Interviewer: A histidine near the end of a helix stands out on this target, an ArsR family transcriptional regulator from Desulfobulbaceae, because the starting antibody Fv meets both its backbone and its ring.

Target: MRIYDLVMKDIADILKGLSEEVRLRLLLLLHRHGELCVCELIGALGLPQSTISRHLAYLKHSGWVTGSRRGAWMHYRLAPNPEPLRREILSALAGEAKNRAEVQQDEVNLALYLQNKTNQERCR

Starting Fv: VH: EVKLEESGGGLVQPGGSMKLSCAASGFTFSNYDMNWVRQSPEKGLEWVAEITSRVYIEAIYYAESVKERFTILRDDSKSSVYLQMNSLRAEDTGIYYCSRDPPRSRKYRLGGMDVWGAGTTVTVSS VL: DIQMTQSPTSLSASVGETVTITCRTSENYVVPLTWYQQKQGKSPQVLVYNTNNLADGVPSRFSGSGSGTQYSLKINSLQPEDFGTYYCQHNLRIPKTFGGGTKLEIK

Predicted starting complex, target first:
């Protein structure tokens, strides 16, 4: 597979995808956990579905994530085969953010959400 | 039939280097996150490093005690994970296991390491 | 870092007894806790994942429970094959951490 050289506008667009706290938190959860559905992301962040869905769409448009429908819910994951720049940026962000209170709380909330059997069935 | 087999351990002097290997078989290696965990009488089990599946954006994490001295690597074409250990110290002595995180599925999400190798012993001593 | 404190450090019990091993976390960390069994000379084996789910092939005399900062592994009707060391672990956040272990000796 050939990797395209990025022009400066492409680099700027990559970074714009991450210039929002909600999108950073969504991306970090997807990086840590692989694939999550919208309801799990709502449970983790505690934000309205419309807000979560809007930011996921932005991340998808900016090339950071991909989505697929399974049953009633969209499921999201990191986009496969990322450019080297995306890999370096995400690695640095994951290292910097891993102990931030917001990221830790999101992980706790996701774990609580997933322990509930009604919620587990909801995202099937 | 799912197996992990470590190798490369032995005796090394403080400040020395050593590379451990872990060969996997019986599963689609590229889909799984892999760990190194070590064990000593003083500290018991201690997680050392993780390298995530390349199916996602690959991430690498280290315990603070080994950061900047150890490097975890994977080679999906050889179904193998490696641990390059530099600037070894006496406290690095122990049995080193490779282990596999569970499949990323709802049933096993956030579960523990479901497959372990038998371990390879590293002794850091004058 | 989330610290994991196991108690007791060691315990002796007879075949047929019921024992409980505890794991306390340094933060209000609920789910998912993993319990491992390590028999002498062997590598760890998962017993319980996500606090209270038995791994495949684990006998029903094992059970896990807990929430918040307090978690337990209970072994009903101890068998000779249950001796060894038991560890709790979390892997929700980095770094992953293990408890100090509980050595179970069967009389």
């Amino acid at each position: 597979m050939r990797i395209y050289d990025l022009v400066m506008k492409d680099i700027a667009d990559i970074l714009k995808g991450l210039s929002e706290e909600v999108r950073l938190r969504l991306l970090l959860l997807l990086h840590r956990h692989g694939e999550l559905c919208v309801c799990e992301l709502i449970g983790a962040l505690g934000l309205p579905q419309s807000t979560i869905s809007r930011h996921l769409a932005y991340l998808k448009h900016s090339g950071w994530v991909t989505g697929s429908r399974r049953g009633a819910w969209m499921h999201y994951r990191l986009a496969p085969n990322p450019e080297p720049l995306r890999r370096e940026i995400l690695s640095a962000l994951a290292g910097e953010a891993k102990n931030r209170a917001e990221v830790q709380q999101d992980e706790v909330n996701l774990a609580l959400y997933l322990q509930n059997k009604t919620n587990q069935e909801r995202c099937r | 039939e799912v197996k992990l087999e470590e190798s490369g351990g032995g005796l090394v002097q403080p400040g020395g280097s050593m590379k451990l290997s872990c060969a996997a078989s019986g599963f689609t290696f590229s889909n799984y996150d892999m760990n190194w965990v070590r064990q000593s009488p003083e500290k018991g089990l201690e997680w050392v490093a993780e390298i995530t599946s390349r199916v996602y954006i690959e991430a690498i994490y280290y315990a603070e005690s080994v950061k900047e001295r150890f490097t975890i690597l994977r080679d999906d074409s050889k179904s193998s994970v490696y641990l390059q250990m530099n600037s070894l110290r006496a406290e690095d002595t122990g049995i080193y296991y490779c282990s596999r995180d569970p499949p990323r599925s709802r049933k096993y999400r956030l579960g523990g390491m479901d497959v372990w190798g038998a371990g390879t012993t590293v002794t850091v001593s004058s | 870092d989330i610290q994991m404190t196991q108690s007791p450090t060691s315990l002796s019990a007879s075949v047929g007894e019921t024992v409980t091993i505890t794991c306390r976390t340094s933060e209000n960390y609920v789910v998912p806790l993993t319990w491992y069994q390590q028999k002498q000379g062997k590598s760890p084996q998962v017993l319980v994942y996500n606090t209270n789910n038995l791994a495949d092939g684990v006998p029903s005399r094992f059970s896990g429970s807990g929430s918040g900062t307090q978690y337990s592994l209970k072994i009903n009707s101890l068998q000779p094959e249950d001796f060894g060391t038991y560890y709790c672990q979390h892997n929700l956040r980095i770094p992953k951490t293990f408890g100090g272990g509980t050595k179970l000796e069967i009389k």

Designer: That is H31. Target residues go unprefixed, H: and L: mark the heavy and light chains, and numbering is sequential along each chain. Every structure and outcome here is a computed prediction, untested by experiment.

Interviewer: H:Y56 in CDR-H2 rests against G34 and R77. Is H:Y56I a stronger or weaker candidate?

Designer: Weaker, by prediction. The isoleucine variant has no reliable pose, perhaps because a branched chain cannot replace a flat ring beside glycine.

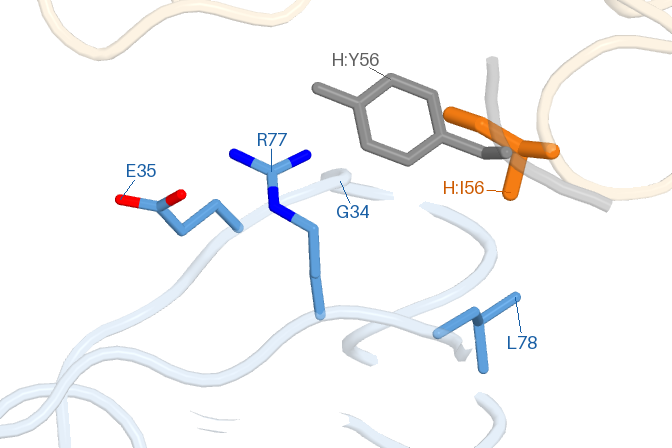
H:Y56I near G34 and R77, with the old side chain gray, the new one orange and target residues blue. The close-ups each come from a single predicted structure, whose polar contacts are dashed; the discussion ignores those that don't recur across predictions.

Interviewer: H:L110 in CDR-H3 touches H33. Predict the consequence of H:L110I.

Designer: Weaker engagement is expected. The pose is again uncertain, though branching nearer the backbone may fit poorly here.

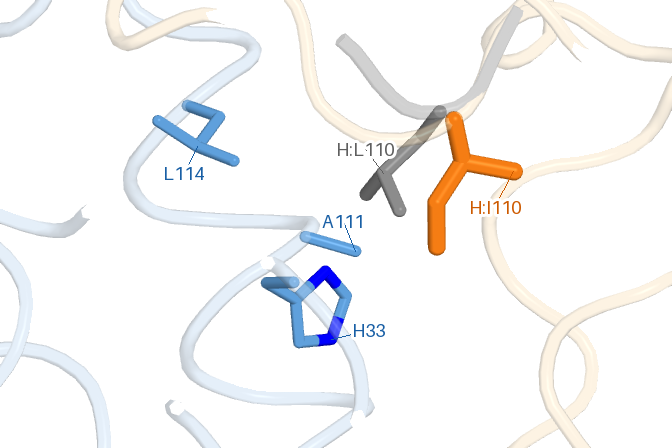
H:L110I with H33, A111 and L114.

Interviewer: L:V30 in CDR-L1 contacts L112. Is L:V30P going to bind worse?

Designer: No, better in the prediction, so it becomes the working design. Proline keeps L112 and adds Q115, possibly by stiffening the loop against that helix. Elsewhere, H:R106 gains a hydrogen bond to H75, while L:L92 slips off V108.

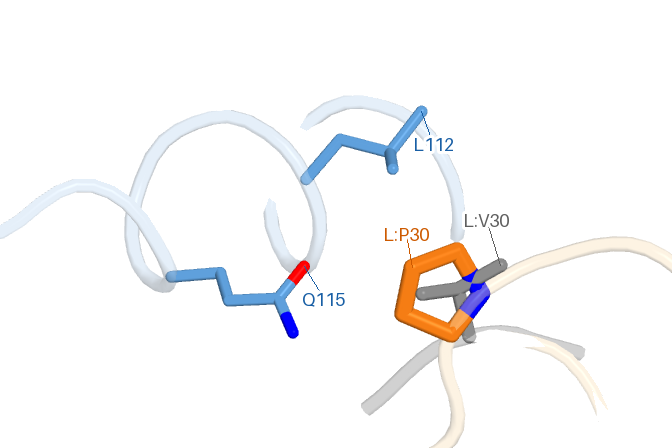
L:V30P with L112 and Q115.

Interviewer: H:R104 in CDR-H3 hydrogen-bonds to the H31 backbone. Give me a call on H:R104S: keep, cut or indifferent?

Designer: Cut; predicted binding worsens sharply. No dependable pose emerges, and serine is probably too short to make that bond.

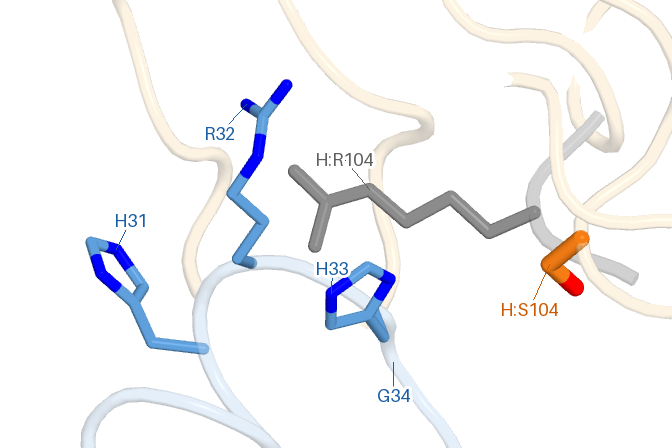
H:R104S with H31, R32, H33 and G34.

Interviewer: Back to H:L110, against H33. Does H:L110F leave binding better or worse?

Designer: Far better, as modelled, and it joins the working design. Phenylalanine retains H33 and reaches the target's L110 and A111, while H:R104 also settles against H33. The broad ring seems to fill space that leucine and isoleucine cannot.

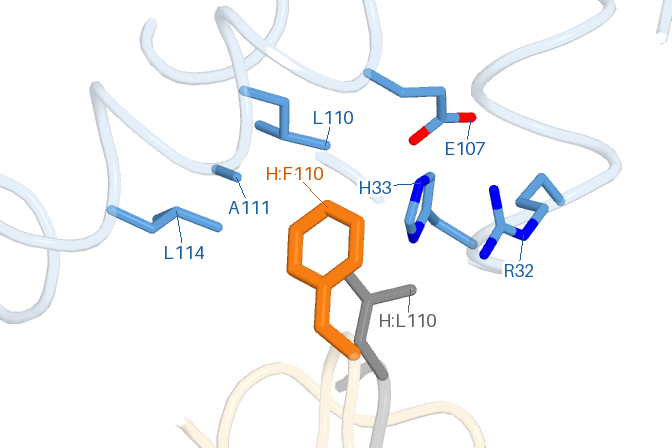
H:L110F with target residues H33, L110 and A111.

Interviewer: H:E58 in CDR-H2 has a backbone hydrogen bond with S91. Is H:E58H stronger or weaker?

Designer: Much weaker, the prediction suggests. Histidine holds no lasting contact, and the backbone bonds from H:R54 to R87 and H:I57 to H31 disappear. The loop probably shifts, and new bonds to H31 and R32 elsewhere do not compensate.

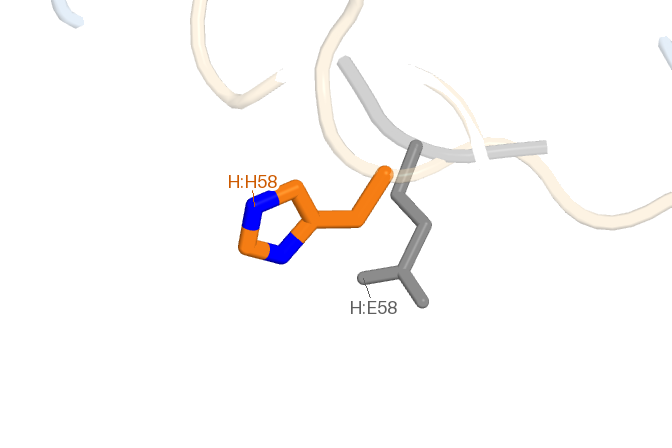
H:E58H, with no target residue close enough to draw.

Interviewer: H:R104 now lies against H33 and G34 while bonding to the H31 backbone. What does H:R104Q do to engagement?

Designer: It is expected to weaken greatly. Glutamine still touches H33 and G34 but loses the bond, and H:Y56 moves from H31 toward R77 and L78. Taken with serine, this suggests the position needs arginine's reach and hydrogen-bonding tip.

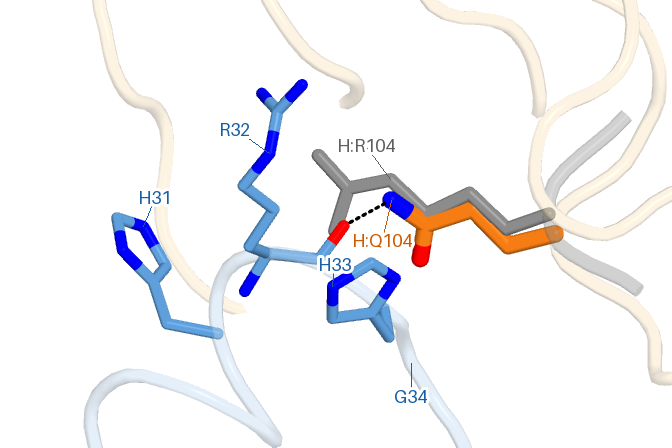
H:R104Q with H31, H33 and G34.

Interviewer: H:I57 bonds through its backbone to H31 and touches L78, P82, R87 and L90. Will H:I57V bind worse?

Designer: No, it is predicted to bind better, and it carries forward. Valine keeps the bond, R87 and L90, trading L78 and P82 for S91. The smaller side chain may seat the loop closer to that helix, although H:R54 now nears the like-charged R87.

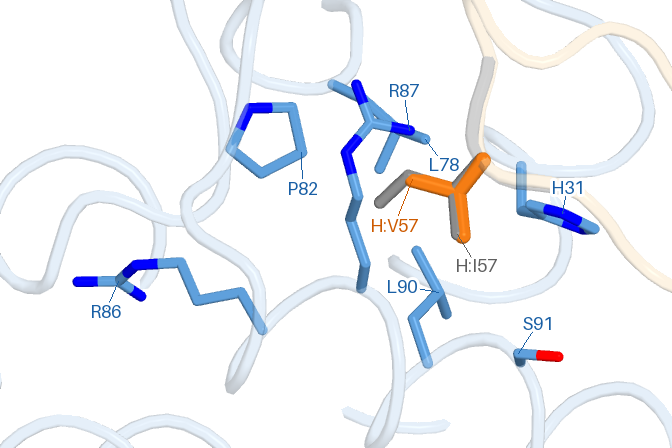
H:I57V with H31, R87, L90 and S91.

Interviewer: H:D114 in CDR-H3 has no persistent target contact. Keep or cut H:D114A?

Designer: Indifferent; computed binding is about flat, so aspartate stays. Alanine also makes no lasting contact, which probably explains it. H:R104 gains a bond to the R32 backbone as H:R106 loses its bond to H75.

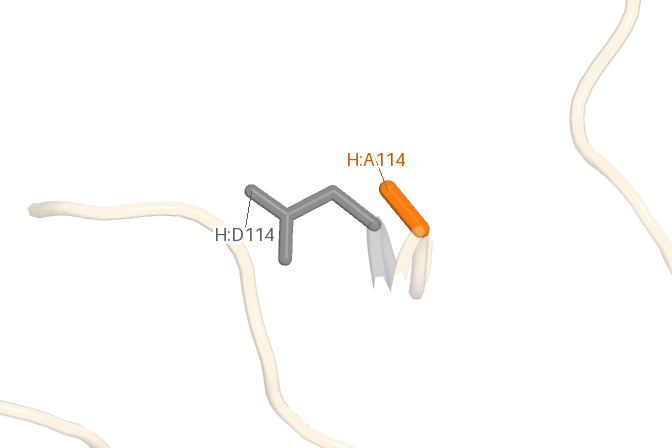
H:D114A, with no target residue close enough to draw.

Interviewer: L:L92 in CDR-L3 currently touches E107 and V108, with a backbone bond to R32. Is L:L92K better or worse than the working design?

Designer: Far worse, by prediction. Lysine keeps the bond but leaves that helix for R32 and H33, and L:N91 loses its own bond to R32. Lost nonpolar packing and a positive charge beside arginine probably both hurt.

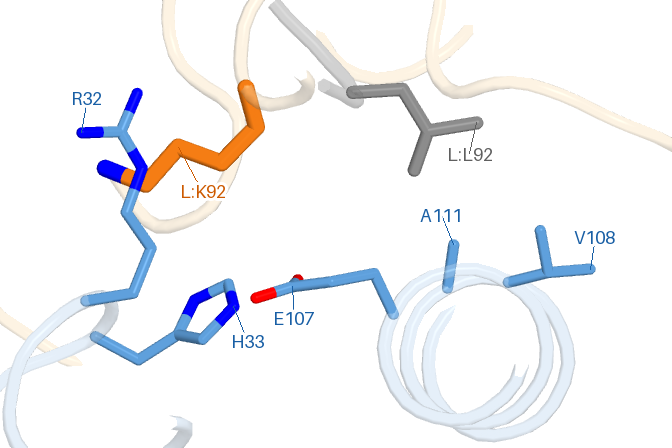
L:L92K with R32, H33, E107 and V108.

Interviewer: Would L:L92Q, replacing that same leucine, be a stronger or weaker candidate?

Designer: Much weaker, as modelled. Glutamine retains V108 and bonds to the Q104 backbone, but gives up E107 and the R32 bond. Since a neutral polar residue also fares badly, leucine's hydrophobic shape seems to matter.

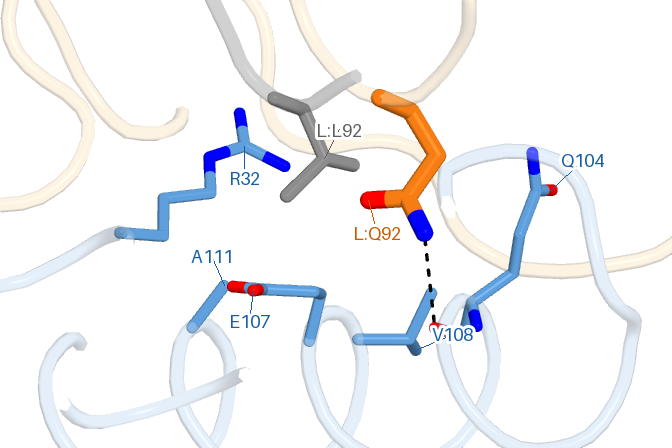
L:L92Q with R32, Q104, E107 and V108.

Interviewer: H:Y56 now sits against G34, with a backbone bond to H31. Predict the consequence of H:Y56E.

Designer: Much weaker engagement is expected. Glutamate forms a salt bridge with R77 and touches L78, but abandons H31 and G34. As with isoleucine, the missing ring may be what holds this position in place.

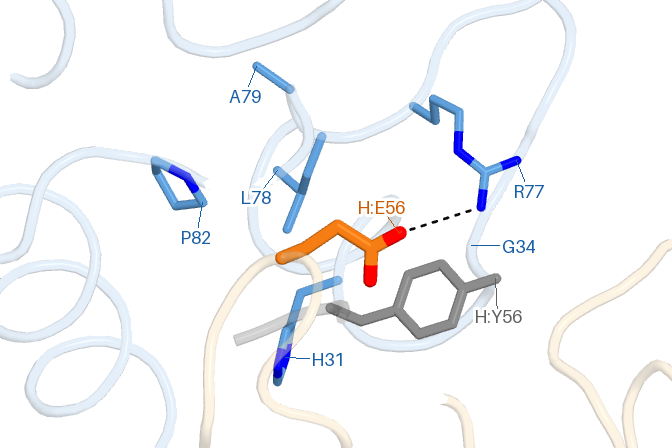
H:Y56E with H31, G34, R77 and L78.

Interviewer: H:T52 in CDR-H2 only grazes H31. Is H:T52H going to bind worse?

Designer: Yes, far worse in the prediction. The new histidine contacts and hydrogen-bonds to H31, yet H:Y56 and H:V57 lose their backbone bonds to it. The added bulk probably displaces the loop.

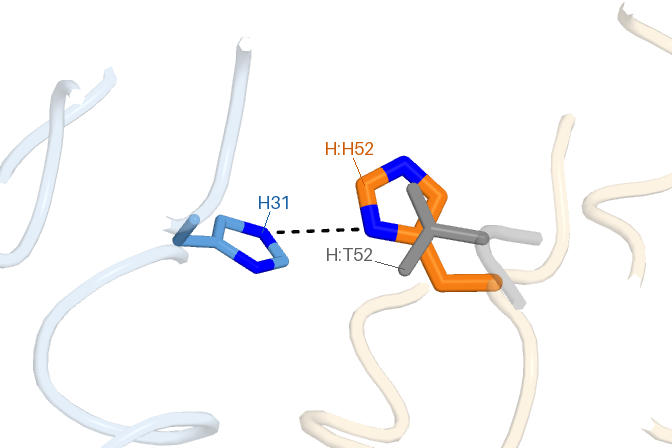
H:T52H with H31.

Interviewer: H:R106 in CDR-H3 forms a salt bridge with E40 and bonds to H75, close to the positive R70. Your call on H:R106Q?

Designer: Indifferent; predicted binding is roughly level, so arginine stays. Glutamine instead bonds to the Q120 backbone and touches Q120 and C123. Those contacts, plus relief from R70, may offset the lost bridge.

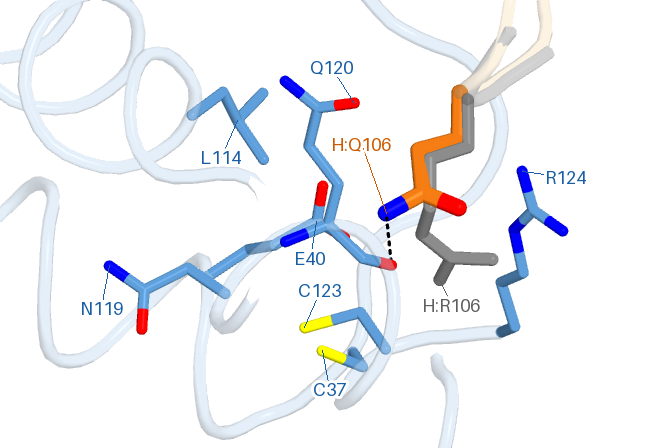
H:R106Q with E40, Q120 and C123.

Interviewer: H:F110 contacts the target's H33, L110 and A111. Does H:F110L leave binding better or worse?

Designer: Worse, as computed, so phenylalanine stays. Leucine touches only H33, supporting the idea that the ring helps by reaching the neighboring helix.

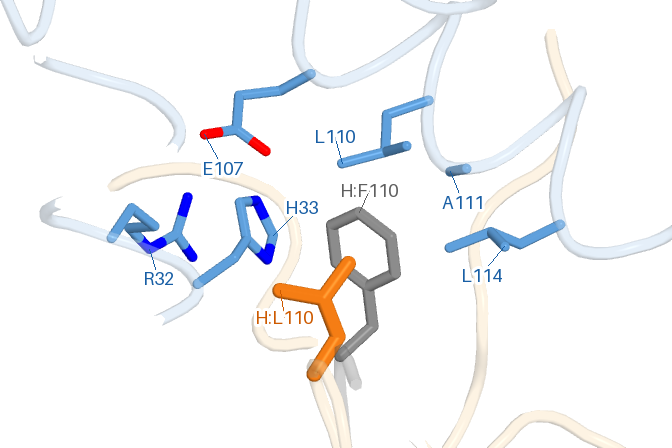
H:F110L with target residues H33, L110 and A111.

Interviewer: Which design comes out best overall?

Designer: The one combining L:V30P, H:L110F and H:I57V. It is predicted to bind far better than the start, with a confidently modelled interface.

Final Fv: VH: EVKLEESGGGLVQPGGSMKLSCAASGFTFSNYDMNWVRQSPEKGLEWVAEITSRVYVEAIYYAESVKERFTILRDDSKSSVYLQMNSLRAEDTGIYYCSRDPPRSRKYRFGGMDVWGAGTTVTVSS VL: DIQMTQSPTSLSASVGETVTITCRTSENYPVPLTWYQQKQGKSPQVLVYNTNNLADGVPSRFSGSGSGTQYSLKINSLQPEDFGTYYCQHNLRIPKTFGGGTKLEIK

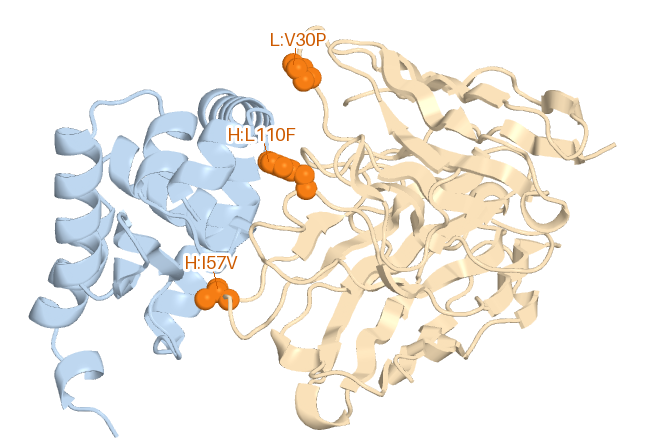
The final complex, with the target pale blue, the binder pale orange and side chains that differ from the start as orange spheres.

Interviewer: What does this target want from a binder?

Designer: The predictions favor a hydrogen-bonded hold on H31 and R32, flanked by nonpolar packing. H31 is held by the long side chain of H:R104 and the backbones of H:Y56 and H:V57, and R32 by the backbones of L:N91 and L:L92.

They favor aromatic rings at H:56 and H:110, a compact valine at H:57, and glutamate at H:58 beside S91. Along the helix from E107 to Q115, they favor leucine at L:92 and proline at L:30. H:106 and H:114 look more tolerant.

They disfavor added bulk at H:52, shorter side chains at H:104, and polar or positive ones at L:92. A new salt bridge or hydrogen bond appears to be a poor trade when it costs the backbone bonds to H31 or R32.